Side-chain replacements in an antibody Fv modelled against an HMA domain

A helical lysine stands out at this site, with one charge of each sign facing it from the starting antibody's light chain. It belongs to an HMA domain-containing protein from the Parcubacteria group, and the site extends from its helix across neighbouring strands and loops. All structures here are computed, and every change in binding is a prediction rather than a measurement.

Target: MRSAGWRKRKYSSSLQSNMQVPDPKNFMSLIKFKIEGFHCEACVKVAKMKLGKLTDVSELEINSDGKGKIVSAREIGISEINQALLETGYKAELS

Starting Fv: VH: EVQLVESGGGLVKPGGSLKLSCAASGFTLLHYKMSWVRQSPEKRLEWVAEVKAFDGEKYYPDTLTGRFTISRDNAKNTLYLEMTSLRSEDTAMYYCASRNVLEWYWGQGTLVTVSA VL: DIVMTQSPSSLAVSVGEKVTMSCRSSQSLFDEDDFTDKLAWFQQKPGQSPKMLIYWADILASGVPDRFTGSGSGTDFTLTISSVQAEDLAVYYCKQLSPPGTFGGGTKLEIK

Predicted complex (target, then binder):
Amino acid sequence: MRSAGWRKRKYSSSLQSNMQVPDPKNFMSLIKFKIEGFHCEACVKVAKMKLGKLTDVSELEINSDGKGKIVSAREIGISEINQALLETGYKAELS
Amino acid sequence: EVQLVESGGGLVKPGGSLKLSCAASGFTLLHYKMSWVRQSPEKRLEWVAEVKAFDGEKYYPDTLTGRFTISRDNAKNTLYLEMTSLRSEDTAMYYCASRNVLEWYWGQGTLVTVSA
Amino acid sequence: DIVMTQSPSSLAVSVGEKVTMSCRSSQSLFDEDDFTDKLAWFQQKPGQSPKMLIYWADILASGVPDRFTGSGSGTDFTLTISSVQAEDLAVYYCKQLSPPGTFGGGTKLEIK
Repeated sequence: MRSAGWRKRKYSSSLQSNMQVPDPKNFMSLIKFKIEGFHCEACVKVAKMKLGKLTDVSELEINSDGKGKIVSAREIGISEINQALLETGYKAELS
Repeated sequence: EVQLVESGGGLVKPGGSLKLSCAASGFTLLHYKMSWVRQSPEKRLEWVAEVKAFDGEKYYPDTLTGRFTISRDNAKNTLYLEMTSLRSEDTAMYYCASRNVLEWYWGQGTLVTVSA
Repeated sequence: DIVMTQSPSSLAVSVGEKVTMSCRSSQSLFDEDDFTDKLAWFQQKPGQSPKMLIYWADILASGVPDRFTGSGSGTDFTLTISSVQAEDLAVYYCKQLSPPGTFGGGTKLEIK
């Protein structure tokens, strides 16, 4: 979906595939999960605040249906996600 | 501590070029979304370029298409803004900014003056 | 194209007074996918760079005093300072968080 006034402009010199093995310092990790226990609109904000405090997180998505994604500079596993959510009563599982 | 230090601003004539630098310390620049934001003498704030964490996708407002290029050097932990065909309306304080999910950091800015 | 309109353009108050300022967007900033309003407030003190105060309309950024409160949803948003302090002298900007990331024109707060 395109929003007005914004245009994505890819760097044109990369017309070919840019599949590169990351440098260890450039490590990127992705984990997808599902959070159970959501019953209100505020639940998403609370979960985003708790998970957003995890170190080395560059991108965090949590939808109203509990589907989540973390992009990070280190491996973040489901146990660490659940530890961050402990006070909320929400529980996450791999999806 | 997190710091962003801009440099490379100065006086340049219309039609000229400048390359701004933003040296990052206290964090790895590649891991964050990085932006350039400028502030005109009238105090209007305008986002002018952005690069995503990791994959490096670059975004620009349509009004600046083709004149400004954002780039980064991960080995030097430094962000750049290459500006060409400068006009008087490009006169502004140029800030480097980084953001993660919950936090935004800004440098102190570097002044660019475009004048005959 | 989303236009961000702030009012008033300036105001002056005494220390201890309550201040309210407004930000309106030409389109709703509420995102149904994650139930958040994509609106932030920034403070710029004289001679300094901007600093984020509030994100997602009403969430206080780290280290920001709780006298600052964000409210509103959709197209109408409010920043409130419950008891103004001398160090609150600044220009306050609202900003759309989604691309294109448009800023409002600012509200200048002066201390009498």

Numbering runs sequentially along each chain, without an antibody numbering scheme. The lysine is target Lys48, which forms a salt bridge with light-chain Asp34 and lies close to light-chain Lys38. Each variant is made from, and compared with, the best design so far, called the parent.

Heavy-chain Leu30→Phe/Phe54→Leu with light-chain Thr36→Ile ranks better and becomes the parent. In CDR-H2, Phe54 lay against target Met28, Ser58, Val71 and Ala73; the smaller leucine meets Ser58, Glu59 and Val71. Heavy-chain His31 now reaches target Met28 and hydrogen bonds to Ser58 and the Phe27 backbone instead of the Lys25 backbone. Phe30 gives up the leucine's contact with target Asn26, while Ile36 stays against target Lys45. The gain cannot be assigned to any one replacement.

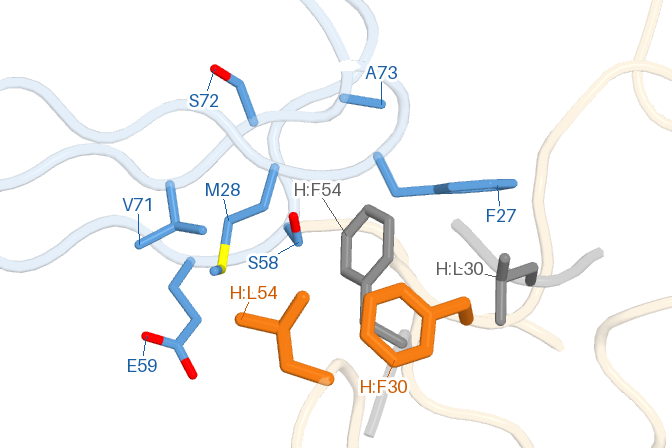
Heavy-chain Phe54→Leu and Leu30→Phe near target Met28, Ser58 and Val71, with old side chains gray, new ones orange and target residues blue. These views use one predicted model apiece and draw its polar contacts as dashes; the text counts only contacts that most of the models share.

Heavy-chain Val101→Asp ranks far worse. This CDR-H3 valine nestles against target Gly52, Val57 and Leu60, and with aspartate the complex has no reliable placement. A carboxylate probably pays heavily for shedding water on such a nonpolar patch.

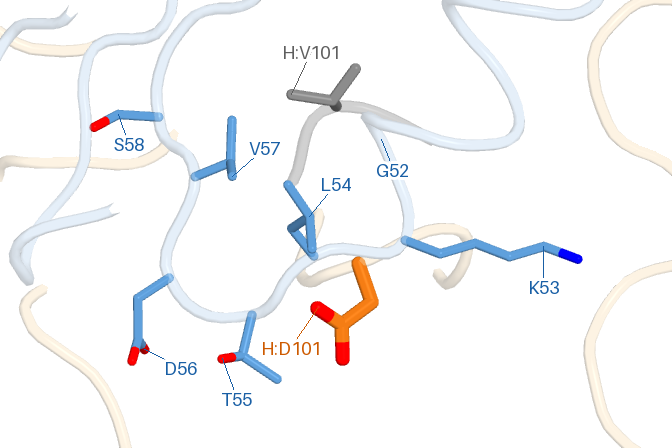
Heavy-chain Val101→Asp, laid onto the parent's pose, near target Gly52 and Val57.

With light-chain Asp34→Leu, predicted affinity decreases sharply. The CDR-L1 aspartate touches target Val44 and pairs with Lys48; the variant cannot be positioned with confidence. Leucine is similar in size but uncharged, which points to the salt bridge as the important loss.

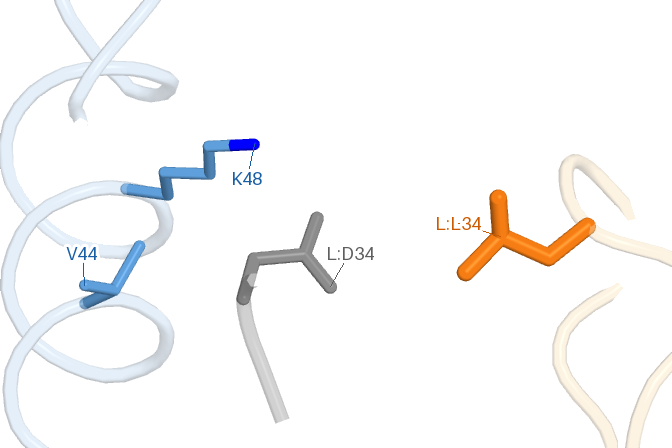
Light-chain Asp34→Leu, laid onto the parent's pose, beside target Val44 and Lys48.

Heavy-chain Leu54→Ile/Glu57→Arg with light-chain Asp34→Glu ranks lower. The pose moves, and Glu34 keeps the salt bridge to target Lys48. Ile54 trades target Ser58, Glu59 and Val71 for Met28. Arg57 loses the glutamate's contact with target Lys8, perhaps through charge repulsion, and heavy-chain His31 lets go of target Ser58. Any of these could contribute.

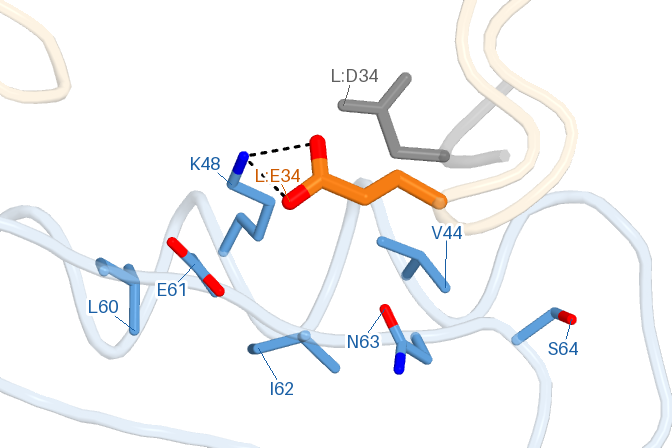
Light-chain Asp34→Glu with target Val44, Lys48 and Ile62.

Heavy-chain Tyr59→His/Leu102→Tyr with light-chain Asp34→Pro is a much poorer predicted binder, with no dependable pose. In the parent, Tyr59 rests on target Trp6 and Leu102 on target Gly52 and Lys53. Proline removes the charge facing target Lys48 and restricts the loop backbone, a plausible cause, although the heavy-chain replacements may add to the damage.

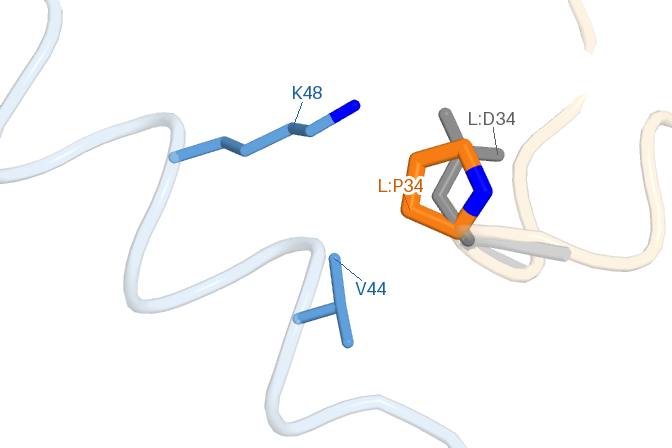
Light-chain Asp34→Pro, laid onto the parent's pose, near target Val44 and Lys48.

Light-chain Asp34→Phe ranks far lower, and its placement is uncertain. An aromatic ring could in principle cover target Val44 or lie against Lys48, but it appears to be no substitute for the carboxylate.

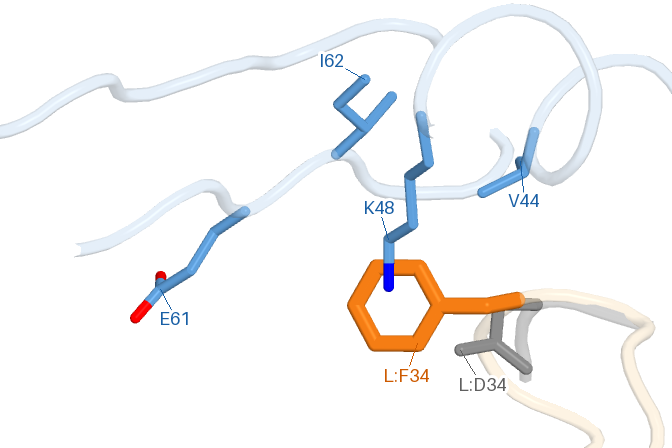
Light-chain Asp34→Phe, laid onto the parent's pose, among target Val44, Lys48 and Ile62.

Combining heavy-chain Asn100→Glu with light-chain Asp33→Glu/Ser98→Ala gives a far worse rank and no trustworthy complex. In the parent, Asn100 only grazes target Val57, Asp33 only grazes target Ser64, and Ser98 has no lasting contact. Such marginal contacts do not explain the loss.

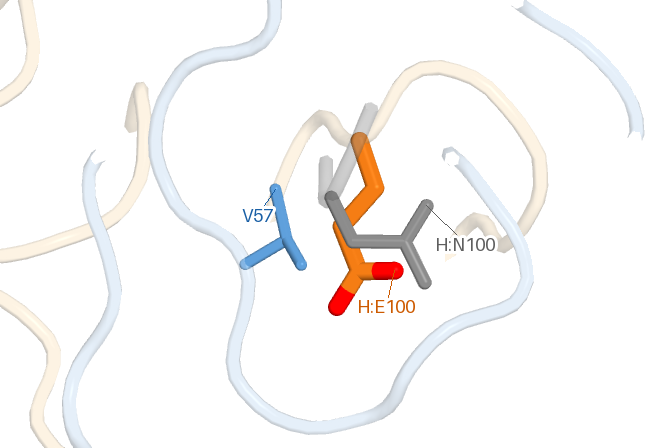
Heavy-chain Asn100→Glu, laid onto the parent's pose, near target Val57.

Predicted affinity decreases greatly for heavy-chain Gly56→Leu with light-chain Gln27→Asn/Ile36→Val, and the pose is unresolved. Of the original residues only Ile36 holds the target, at Lys45, and valine offers less surface there. Replacing glycine could also strain CDR-H2, but the effects are not separated.

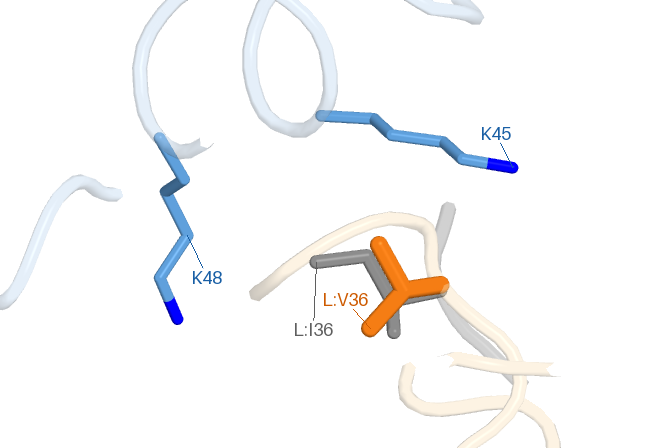
Light-chain Ile36→Val beside target Lys45 and Lys48.

Heavy-chain Tyr32→Trp/Gly56→Asn with light-chain Asp34→Thr ranks much worse, again without a reliable arrangement. The parent's Tyr32 brushes target Asp56 and Val57, and its Gly56 makes no steady contact. Threonine is polar but cannot form the salt bridge to target Lys48; that loss may suffice, though the other replacements remain suspects.

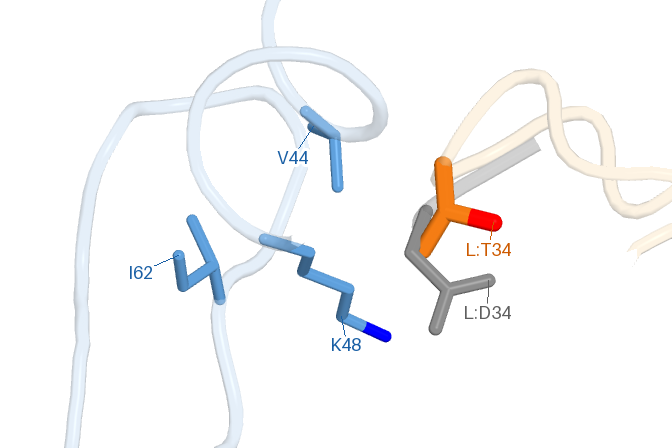
Light-chain Asp34→Thr with target Val44, Lys48 and Ile62.

Heavy-chain Asn100→Arg ranks far higher and is carried forward as the parent. Like the asparagine, this CDR-H3 arginine only skims target Val57, so its own contacts do not explain the gain. The pose shifts: heavy-chain Tyr32 settles on target Ser58, heavy-chain Leu54 reaches target Asn26, and heavy-chain His31 exchanges its hydrogen bond to target Ser58 for one to the Lys25 backbone. The benefit may come from this reseating, or from longer-range attraction to target Asp56.

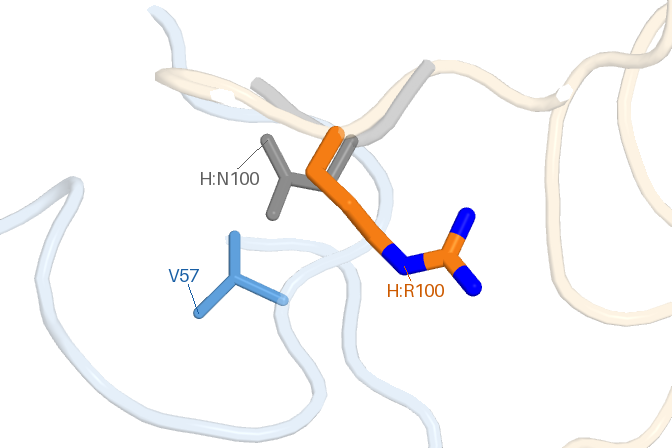
Heavy-chain Asn100→Arg near target Val57.

Light-chain Pro100→Thr ranks about the same, and the parent stays. The CDR-L3 proline has only a glancing contact with target Trp6 and threonine has no steady one, so little seems to depend on it.

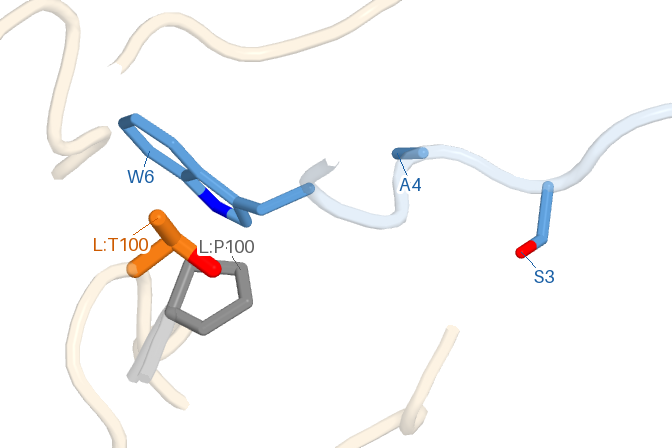
Light-chain Pro100→Thr near target Ser3, Ala4 and Trp6.

Heavy-chain Glu57→Gln with light-chain Asp58→Gln/Thr102→Met is a far poorer predicted binder that cannot be placed reliably. In the parent, Glu57 pairs with target Lys10 and Asp58, in CDR-L2, with target Lys45, while Thr102 has no persistent contact. Neutral amides cannot keep those salt bridges, a likely cost, though their separate worth is unknown.

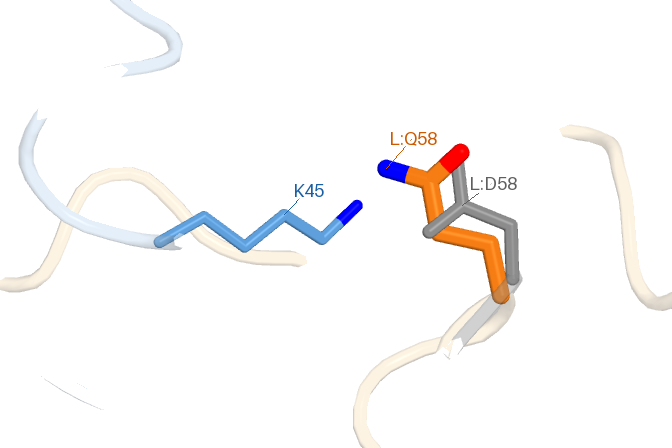
Light-chain Asp58→Gln, laid onto the parent's pose, beside target Lys45.

For heavy-chain Tyr32→Asn, predicted affinity decreases markedly. The CDR-H1 tyrosine now lies against target Asp56 and Ser58, whereas the short asparagine holds nothing steadily. As the pose shifts, heavy-chain Thr28 and His31 lose target Lys25, and His31 also loses Met28. The ring may help seat the whole loop.

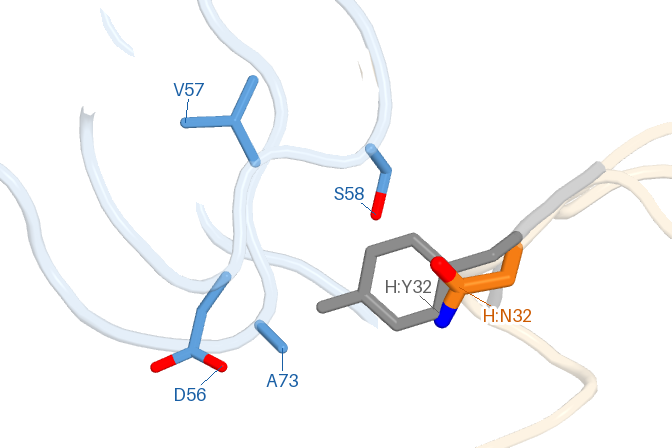
Heavy-chain Tyr32→Asn near target Asp56, Val57 and Ser58.

Heavy-chain Tyr32→Arg also ranks far worse. Arginine might pair with target Asp56, yet it makes no lasting contact. In the altered pose heavy-chain Arg100 gains a hydrogen bond to the backbone of target Leu54, but heavy-chain His31 loses its bond to the target Lys25 backbone. Length and charge apparently cannot stand in for the flat ring.

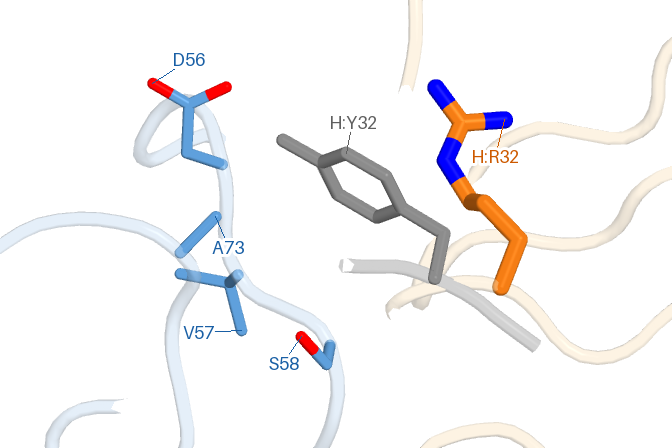
Heavy-chain Tyr32→Arg near target Asp56, Ser58 and Ala73.

Heavy-chain Tyr59→Trp leaves the rank essentially unchanged and is not kept. The tyrosine has no steady contact in this parent, and the larger ring only brushes target Lys8, Arg9 and Lys10, seemingly too lightly to matter.

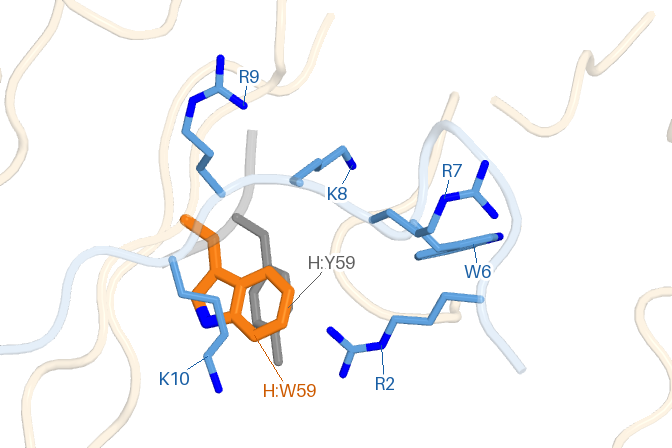
Heavy-chain Tyr59→Trp alongside target Lys8, Arg9 and Lys10.

Light-chain Asp34→Leu/Phe35→Leu/Ile36→Leu ranks far lower. In a shifted pose, Leu34 sits loosely among target Val44, Lys45, Lys48 and Ile62, with no salt bridge. Leu35 keeps the phenylalanine's contacts with target Glu41 and Ser64 and adds Val44, while Leu36 keeps target Lys48 but loses Lys45. As with the single leucine replacement, nonpolar contact does not seem to repay the missing charge.

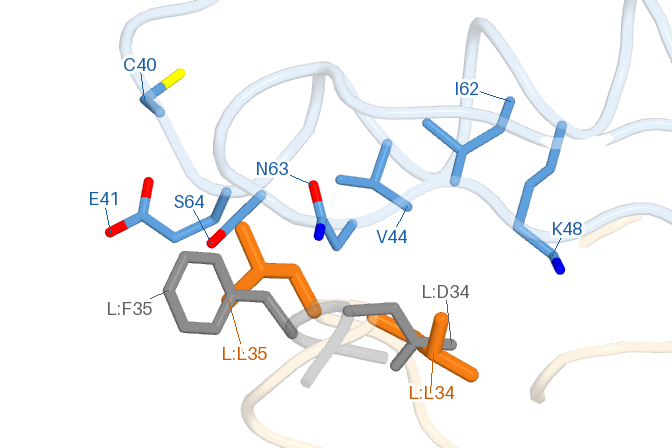
Light-chain Phe35→Leu and Asp34→Leu with target Glu41, Val44, Lys48 and Ser64.

Heavy-chain Thr28→Asn/Tyr59→Arg with light-chain Ile59→Val is a better predicted binder and becomes the parent. Where Thr28 simply leaned on target Lys25, the asparagine amide hydrogen bonds to the Lys25 backbone and to Asn26. Arg59, like the tyrosine, has no steady contact, and Val59 keeps target Met49 while releasing Lys45. The pose adjusts, with heavy-chain His31 taking over target Asn26 from heavy-chain Leu54. The new hydrogen bonds are an attractive explanation, but Asn28 is not tested alone.

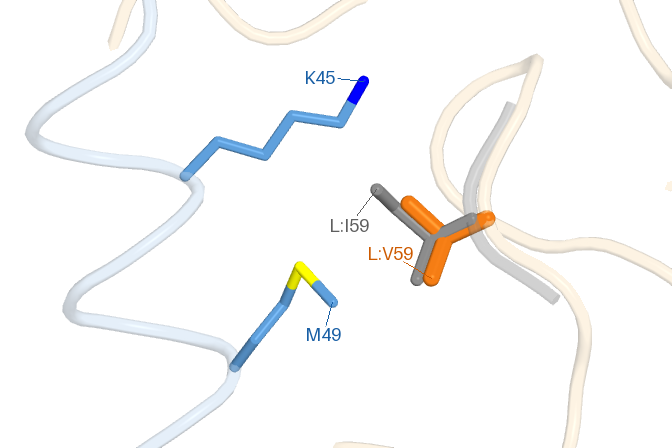
Light-chain Ile59→Val beside target Lys45 and Met49.

Heavy-chain Leu54→Ile with light-chain Asp33→Glu/Phe35→Val ranks worse. Ile54 retains target Met28 but loses Val71, and Val35 only skims target Glu41, Val44 and Ser64, where phenylalanine lay firmly against Glu41 and Ser64. Glu33 preserves the backbone-to-backbone hydrogen bond with target Ser64. Reduced packing by the two β-branched side chains is a plausible cause.

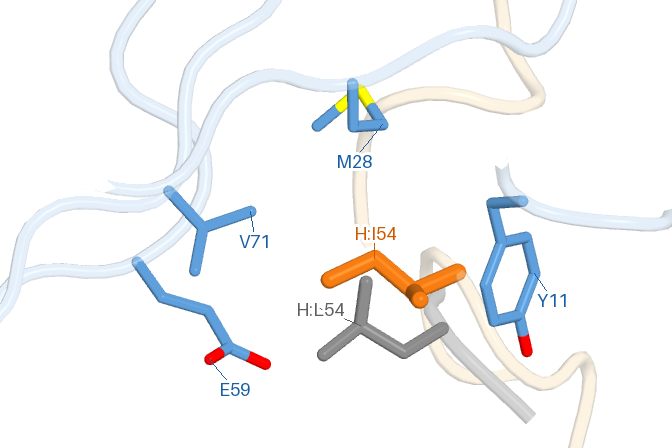
Heavy-chain Leu54→Ile near target Met28, Glu59 and Val71.

The best design overall carries heavy-chain Thr28→Asn/Leu30→Phe/Phe54→Leu/Tyr59→Arg/Asn100→Arg and light-chain Thr36→Ile/Ile59→Val. It ranks far better than the start, and its interface is predicted with confidence.

Best design: VH: EVQLVESGGGLVKPGGSLKLSCAASGFNLFHYKMSWVRQSPEKRLEWVAEVKALDGEKRYPDTLTGRFTISRDNAKNTLYLEMTSLRSEDTAMYYCASRRVLEWYWGQGTLVTVSA VL: DIVMTQSPSSLAVSVGEKVTMSCRSSQSLFDEDDFIDKLAWFQQKPGQSPKMLIYWADVLASGVPDRFTGSGSGTDFTLTISSVQAEDLAVYYCKQLSPPGTFGGGTKLEIK

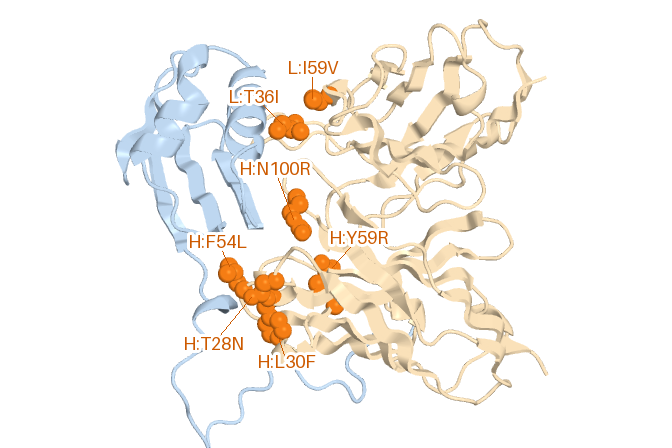
The whole final complex, with the target pale blue, the binder pale orange and side chains that differ from the start as orange spheres.

On the target's helix, the predictions favor acidic partners for the lysines: aspartate at light-chain 34 for Lys48 and, less certainly, at light-chain 58 for Lys45. Around these, light-chain Phe35, Ile36, Trp56 and Val59 supply aromatic and aliphatic cover from target Glu41 to Met49. The patch at target Gly52, Val57 and Leu60 suits a small nonpolar residue such as heavy-chain Val101, with Leu102 alongside. Arginine is strongly favored over asparagine at heavy-chain 100, for reasons its contacts leave open.

Across the strands, the predictions favor tyrosine at heavy-chain 32 against target Ser58 and, on evidence from combined replacements, leucine at heavy-chain 54 against target Met28 and Val71. The target loop region from Lys25 to Phe27 offers hydrogen bonds to polar side chains such as heavy-chain Asn28 and His31. The predictions disfavor an uncharged residue at light-chain 34, an acid at heavy-chain 101, and asparagine or arginine at heavy-chain 32, while adjusting light contacts with the target's N-terminal stretch brings no evident gain.